The target is the biotin carboxyl carrier protein of acetyl-CoA carboxylase from Pseudomonadota.

Target sequence: MLEVTAPFVGIFYRAPRPGAPPYIEVGSQVVEDTTIGIIEVMKLMNAVRAEARGTVVEILVADGAVVEYGQALVRISRGAQRG

Starting antibody Fv, with heavy (HC) and light (LC) chains each numbered sequentially: VH: EVQLVQSGAEVKKPGASVKVSCKASGYDFLGFEMYWVRQAPGQGLEWIGEILTGAGITNFNEKFKSRATLTVDTSTSTAYLELSSLRSEDTAVYYCARSYSGSYWGQGTLVTVSS VL: DIQMTQSPSSLSASVGDRVTITCKASQNVINNVAWFQQKPGKAPKGLIRSASTLLSGVPSRFSGSGSGTDFTLTISSLQPEDFATYYCQQSYLGTSTFGQGTKVEIK

Modelled complex:
Amino acid sequence: MLEVTAPFVGIFYRAPRPGAPPYIEVGSQVVEDTTIGIIEVMKLMNAVRAEARGTVVEILVADGAVVEYGQALVRISRGAQRG
Amino acid sequence: EVQLVQSGAEVKKPGASVKVSCKASGYDFLGFEMYWVRQAPGQGLEWIGEILTGAGITNFNEKFKSRATLTVDTSTSTAYLELSSLRSEDTAVYYCARSYSGSYWGQGTLVTVSS
Amino acid sequence: DIQMTQSPSSLSASVGDRVTITCKASQNVINNVAWFQQKPGKAPKGLIRSASTLLSGVPSRFSGSGSGTDFTLTISSLQPEDFATYYCQQSYLGTSTFGQGTKVEIK
């Protein structure tokens, strides 16, 4: 079980824009460079990546919430295999 | 398989613009960022900028911000770099790349700027 | 603007040598550093992400270390296919900068 953590402080968004589907949901298959969300830092939007292969098992932070450096955002199970 | 296929080589005169395409296949185009990097002959790698393909949000190296435009066409899974007001110093191979941590790079597009 | 200063600019080594390449960031980038290998006429290939995480398919003789401002790529036992130019890259806070490169040549 791996946690994706916030690389810096900011506002976490689950979707690329209001009203759009989230980048990932529980059950999503991800690879290392899959975008899982966006953190807004001082007016800059920064993609947050999964950093691991696997299946999203939990989303730990609400859309629009403030996050701190190192805060867990998403949990990933490494049991899934990408073909 | 993941592939990034770029448009062909271009020869331009100073002051012109160039638009390089990067067609992606083999993955969910909107789930990954696209980066643009260039390399002048005999020189190192230079980051131009990135586009969050799903959001259309761009981040640029300040050196290029006034002259570079990054866009995507989601219906064709294609990213574009447009660079205007070309100078001889802009002669380089231009690459698209899917991720800063991955090994998925386009084949490169040589842009030559000469009088 | 965050600068990445890479050293040495070039080095000569023999097959089997331990090779160390360093990068220094002009400010704290935490662990937001990647390393790339490039051979002439080819696109770069990723080796390391997040300072120390080896990418899939990269041989275990490659390793990365460091945090903050000082970062190192190590090749524990140089192989013939490792003669190439190596680049570090920072990607902190929505911008990115490459080091100037280190050419590793056959002695």

Every structure described here, and every gain, loss or lack of change in binding, is a computational estimate rather than a measurement.

In this model, mutating LC isoleucine 30 to glutamine appears to leave the binder no better or worse at binding the target. Both side chains rest against the target's Tyr69 from CDR-L1, so this contact seems to tolerate a polar amide as readily as a branched hydrocarbon. The starting design remains the parent, the best design so far, on which the next mutant is built.

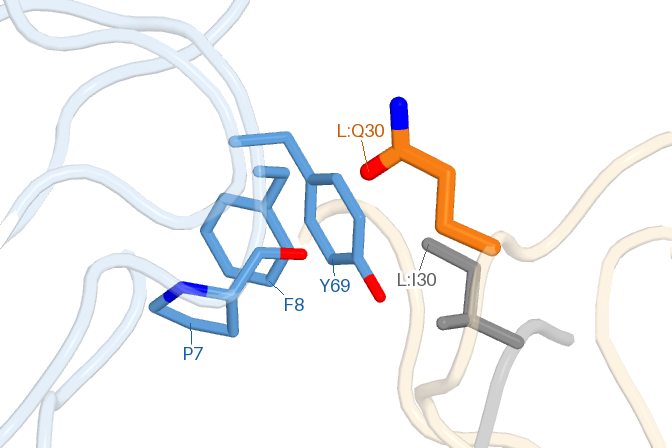
LC isoleucine 30 to glutamine beside target Pro7, Phe8 and Tyr69, with the old side chain gray, the new one orange and target residues blue. Dashes in these pictures mark polar contacts in a single prediction; the discussion ignores those that don't recur across predictions.

For the binder in complex with the target, HC tyrosine 100 to serine is predicted to enhance affinity. In CDR-H3, the tyrosine lies against the target's Arg49, whereas the serine forms a hydrogen bond with it. HC Ser103 also gains a hydrogen bond to target Asp33. A small hydroxyl side chain may let the loop settle more closely onto this charged surface. This mutant becomes the parent.

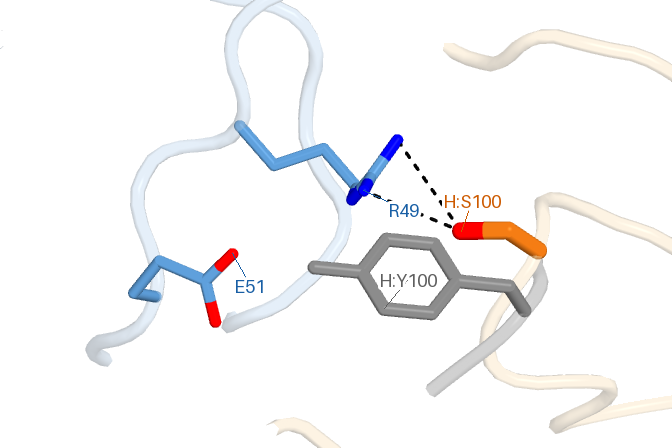
HC tyrosine 100 to serine, with target Arg49 and Glu51.

What the pairing of HC glycine 31 to leucine with LC isoleucine 30 to glutamine does to predicted binding is improve it. In CDR-H1, Leu31 keeps the glycine's backbone hydrogen bonds to target Thr35 and adds a nonpolar contact with target Tyr23. LC Gln30 again rests on target Tyr69. Since the glutamine alone made little difference earlier, the leucine is the likelier source of the gain. Both mutations are carried forward.

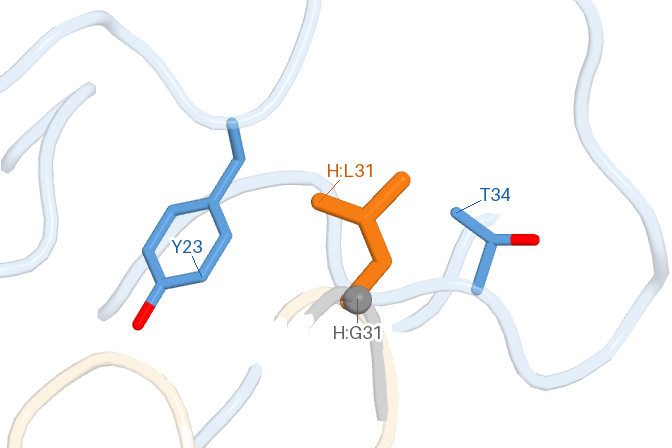
HC glycine 31 to leucine, with target Tyr23 and Thr34.

Mutating HC leucine 30 to isoleucine together with HC glutamate 33 to asparagine appears to leave the binder far worse at binding in this model. Either residue at position 30 only grazes target Tyr23. Glu33, however, forms a salt bridge with target Arg49, which the shorter, neutral asparagine gives up for marginal contact with target Thr35 and Ala47. HC Leu52, HC Ser103 and LC Arg49 also lose contacts. The missing charge is a plausible cause, although the mutations are not tested separately. Neither is kept.

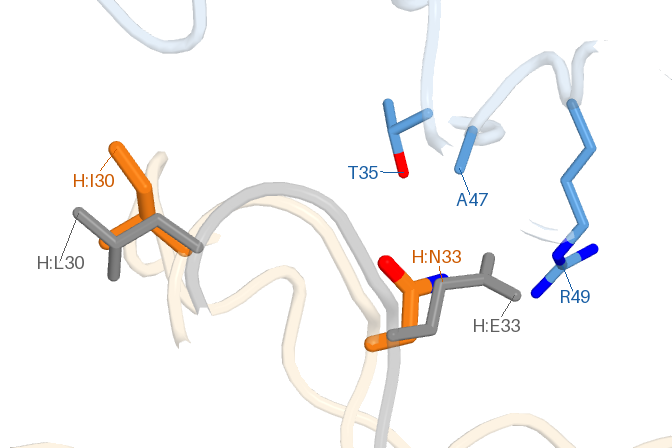
HC glutamate 33 to asparagine and HC leucine 30 to isoleucine, with target Thr35, Ala47 and Arg49.

The combination of HC glycine 54 to alanine and LC leucine 55 to glutamine is computed to enhance affinity. In CDR-H2, the glycine's backbone hydrogen bond to target Arg17 gives way to alanine packing against target Pro16 and Tyr23, rings that suit a methyl group. LC position 55, in CDR-L2, has no lasting contact with the target in either form. The contacts point to the alanine without proving it responsible, and both mutations enter the parent.

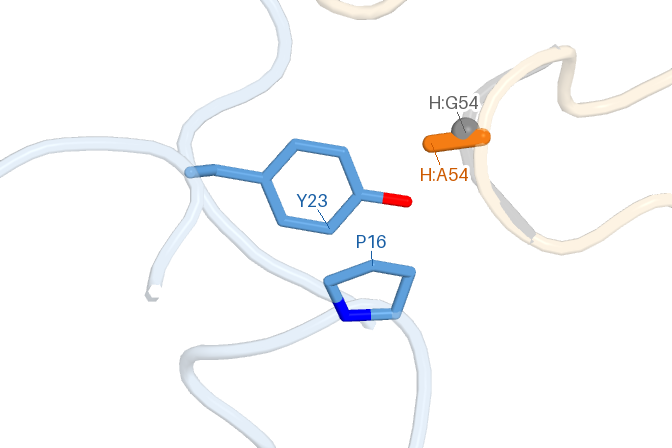
HC glycine 54 to alanine, with target Pro16 and Tyr23.

What HC asparagine 59 to aspartate does to modelled binding, relative to the parent, is reduce it. The CDR-H2 asparagine forms a hydrogen bond with the backbone of target Met45, while the aspartate merely brushes target Leu44 and Met45. HC Leu52 also loses contact with target Ala47. A carboxylate lacks the amide's hydrogen bond donor and is probably ill suited to these nonpolar neighbours. Asn59 is retained.

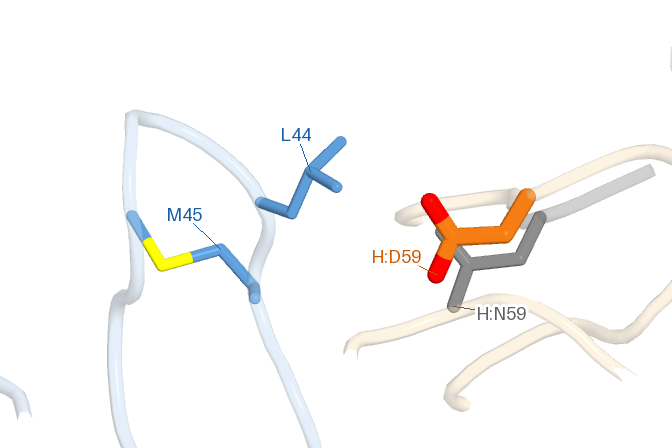
HC asparagine 59 to aspartate, with target Leu44 and Met45.

In this model, LC asparagine 32 to phenylalanine appears to make the binder better at binding the target. The CDR-L1 asparagine has no consistent partner, but the phenylalanine reaches target Pro7 and Phe8, plausibly burying nonpolar surface ring against ring. Nearby, LC Gln30 trades its contact with target Tyr69 for a hydrogen bond to the backbone of Pro7. The mutant becomes the parent.

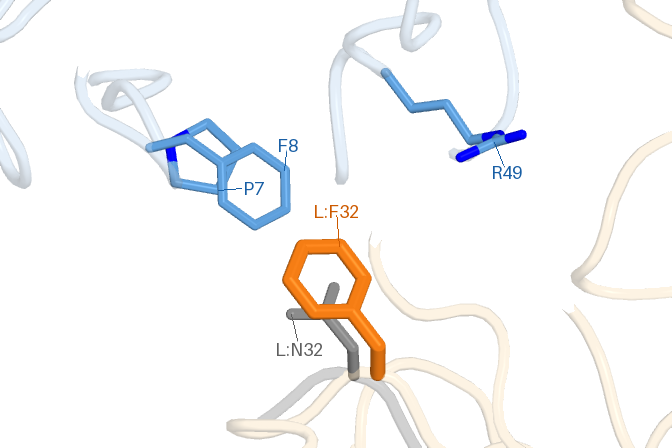
LC asparagine 32 to phenylalanine, with target Pro7, Phe8 and Arg49.

For the complex, LC serine 52 to threonine is predicted to be an affinity-neutral change. Neither residue at this CDR-L2 position engages the target steadily, so the extra methyl group presumably has nothing to act on. The parent is unchanged.

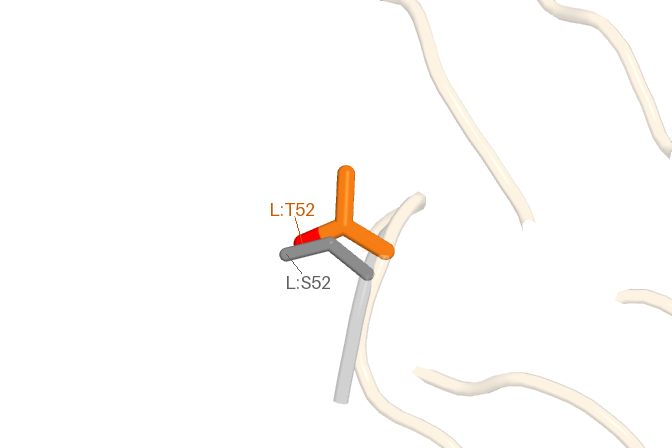
LC serine 52 to threonine, with no target residue close enough to be drawn.

What HC leucine 52 to threonine does to predicted binding is reduce it sharply. The CDR-H2 leucine sits against Ile38 and Ala47 on the target's strands. The shorter, more polar threonine holds neither contact, and HC Ala54 loses its contact with target Tyr23 as well. The leucine thus seems both to cover a hydrophobic patch and to help position its loop. It stays.

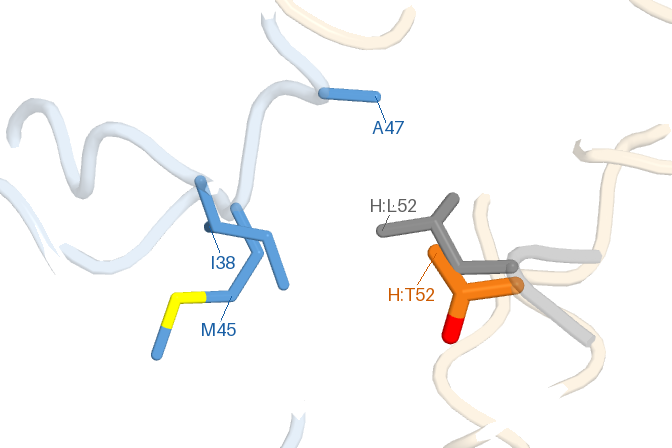
HC leucine 52 to threonine, with target Ile38, Met45 and Ala47.

Mutating HC serine 103 to leucine appears, in this model, to leave binding about where it was. The leucine forfeits the CDR-H3 serine's hydrogen bond to target Asp33 and finds no stable contact of its own. HC Ser101 now lies against Asp33, perhaps in compensation, while LC Arg49 loses its packing against target Glu51. The mutation is not adopted.

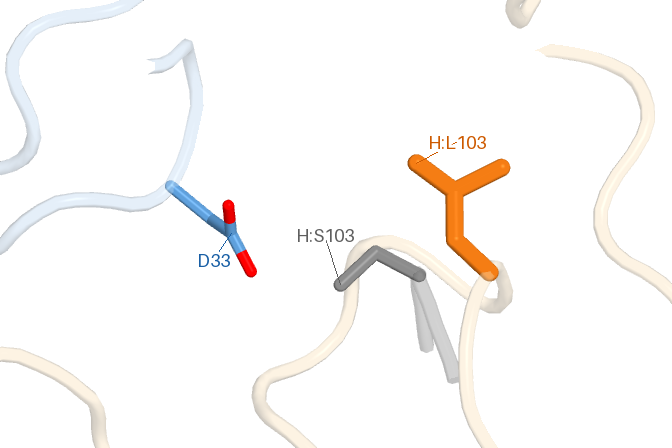
HC serine 103 to leucine, with target Asp33.

HC serine 99 to aspartate is predicted to be a strongly affinity-reducing change. This CDR-H3 serine fits against target Asp33 and forms a hydrogen bond with it. The mutant cannot be placed on the target with confidence, so its contacts are unknown, but repulsion between adjacent carboxylates is a reasonable inference. Ser99 is retained.

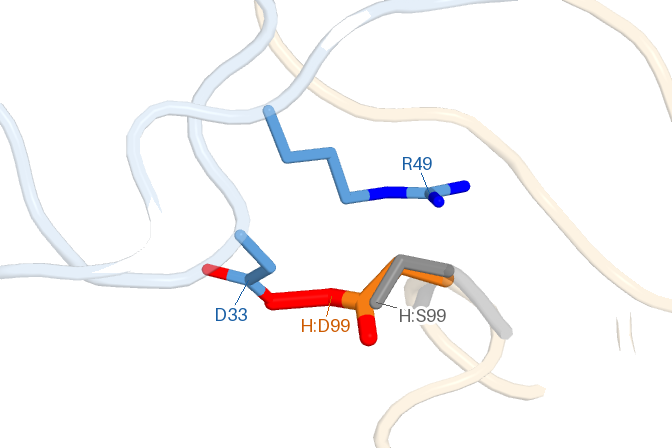
HC serine 99 to aspartate, with target Asp33 and Arg49.

What HC serine 103 to leucine and LC serine 52 to threonine together do to computed binding is essentially nothing. As in the single mutants, neither new side chain holds on to the target, and HC Ser101 meets target Asp33 as the Ser103 hydrogen bond disappears. That bond again looks dispensable. The parent stands.

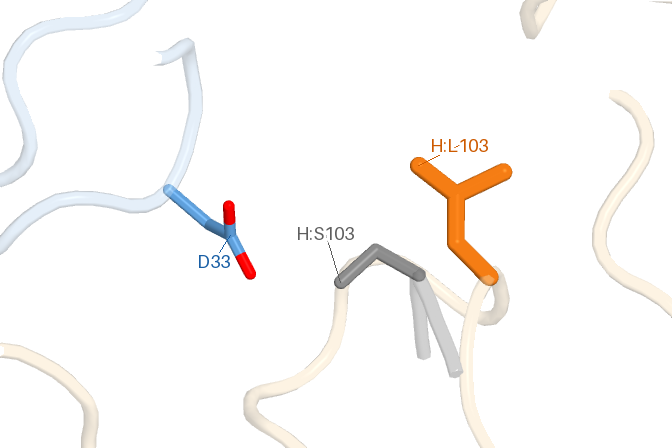
HC serine 103 to leucine, with target Asp33.

In this model, LC arginine 49 to asparagine appears to leave the binder better at binding the target. The framework arginine contacts target Glu32 and Glu51, making both a salt bridge and a backbone hydrogen bond with the latter. The asparagine scarcely reaches Glu51. These contacts do not explain the gain, though an exposed salt bridge may not repay the cost of desolvating and ordering a long side chain. This mutant becomes the parent.

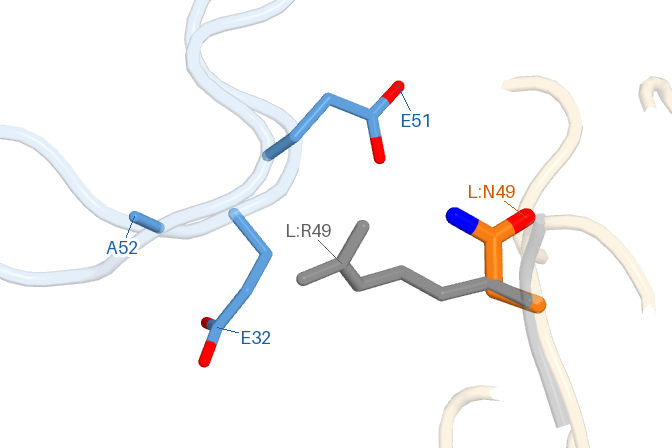
LC arginine 49 to asparagine, with target Glu32, Glu51 and Ala52.

For the binder in complex with the target, HC leucine 31 to methionine is computed to be affinity-neutral. Both residues lie against target Tyr23 and Thr34 and preserve the backbone hydrogen bonds to target Thr35. The site seems to accept either hydrophobic side chain, and Leu31 stays.

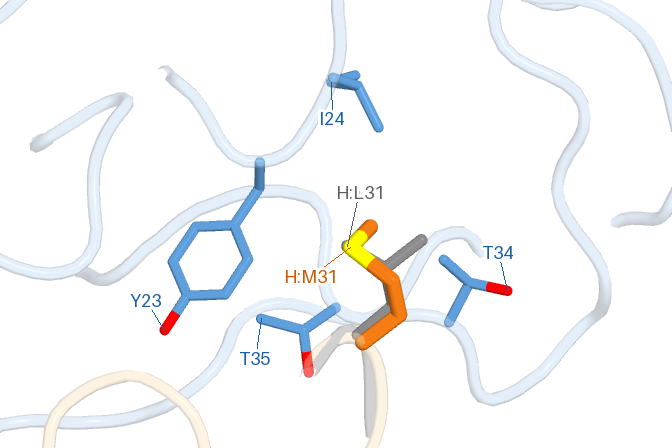
HC leucine 31 to methionine, with target Tyr23, Ile24, Thr34 and Thr35.

What HC arginine 98 to tyrosine with HC serine 103 to lysine does to predicted binding is reduce it greatly. In CDR-H3, Tyr98 still touches target Asp33 but cannot reproduce the arginine's salt bridge. Lys103 gives up the hydrogen bond to Asp33 and brings a positive charge close to target Arg53. HC Leu31 and HC Glu33 also lose contacts with target Thr34 and Ala47, respectively. Since leucine is tolerated at 103, the lost salt bridge, the new repulsion or both are likelier causes than the missing hydrogen bond. Neither mutation is kept.

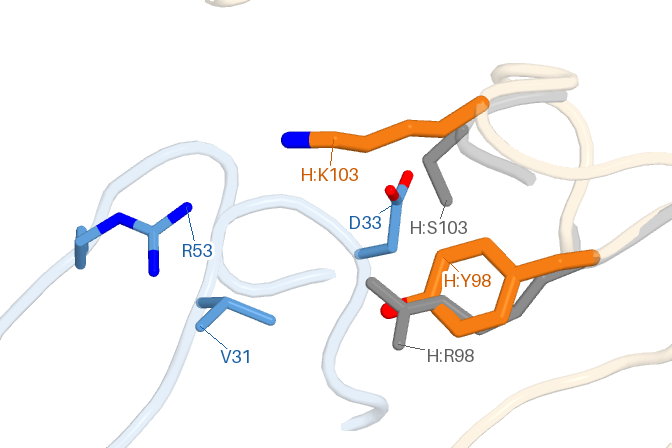
HC arginine 98 to tyrosine and HC serine 103 to lysine, with target Val31, Asp33 and Arg53.

In this model, LC glycine 94 to alanine appears to leave the binder no better or worse at binding. The CDR-L3 hydrogen bond to target Asn46 is made through the backbone and survives the added methyl group. HC Asn59 regains its hydrogen bond to the backbone of target Met45, absent in the current parent, without evident benefit. Gly94 is retained.

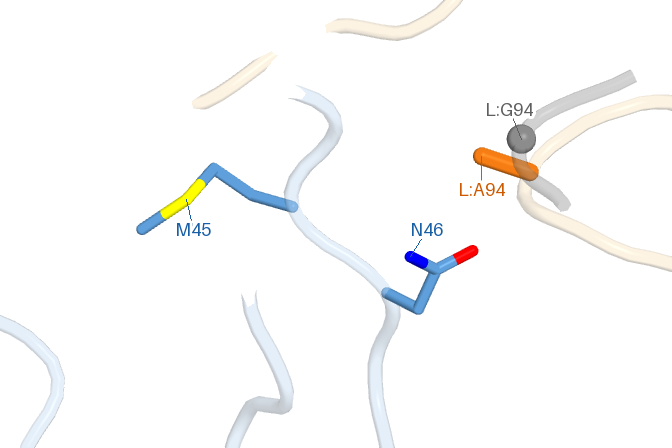
LC glycine 94 to alanine, with target Met45 and Asn46.

The best design overall is therefore the mutant that introduces LC Asn49. It also carries HC Leu31, Ala54 and Ser100 and LC Gln30, Phe32 and Gln55. Its interface is modelled with confidence, and it is predicted to bind far better than the starting design.

Final sequence: VH: EVQLVQSGAEVKKPGASVKVSCKASGYDFLLFEMYWVRQAPGQGLEWIGEILTAAGITNFNEKFKSRATLTVDTSTSTAYLELSSLRSEDTAVYYCARSSSGSYWGQGTLVTVSS VL: DIQMTQSPSSLSASVGDRVTITCKASQNVQNFVAWFQQKPGKAPKGLINSASTLQSGVPSRFSGSGSGTDFTLTISSLQPEDFATYYCQQSYLGTSTFGQGTKVEIK

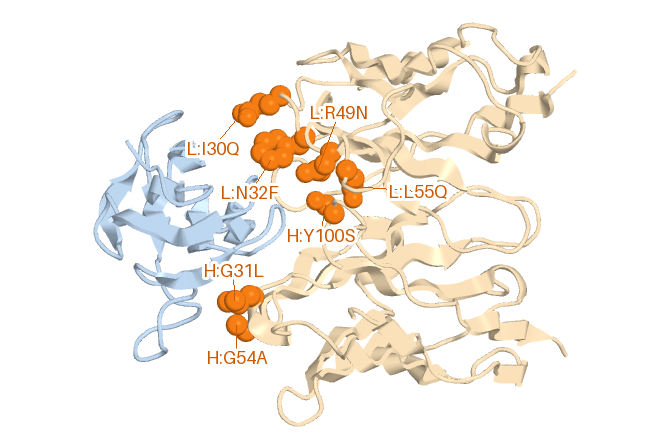
The final complex, with the target pale blue, the binder pale orange and side chains that differ from the start as orange spheres.

For this target, the predictions favor nonpolar side chains on three patches. Target Ile38 and Ala47 call for a hydrophobic residue with the reach of HC Leu52. Target Pro16, Tyr23 and Thr34 suit alanine at HC 54 and leucine or methionine at HC 31. Target Pro7 and Phe8 favor an aromatic ring at LC 32, beside LC Tyr92 and Leu93. Backbone hydrogen bonds from HC 31 to target Thr35, LC 94 to target Asn46 and, in the final model, HC 54 to target Arg17 accompany this packing.

At the charged surface, the predictions favor HC Arg98 and Ser99 against target Asp33, and serine over tyrosine at HC 100 against target Arg49. HC Glu33 is best kept, although its salt bridge is absent from the final model. They disfavor aspartate at HC 59 or 99, a short polar residue at HC 52, and possibly a positive charge near target Arg53. Nor is every salt bridge worth preserving, since facing target Glu51 they prefer asparagine to arginine at LC 49.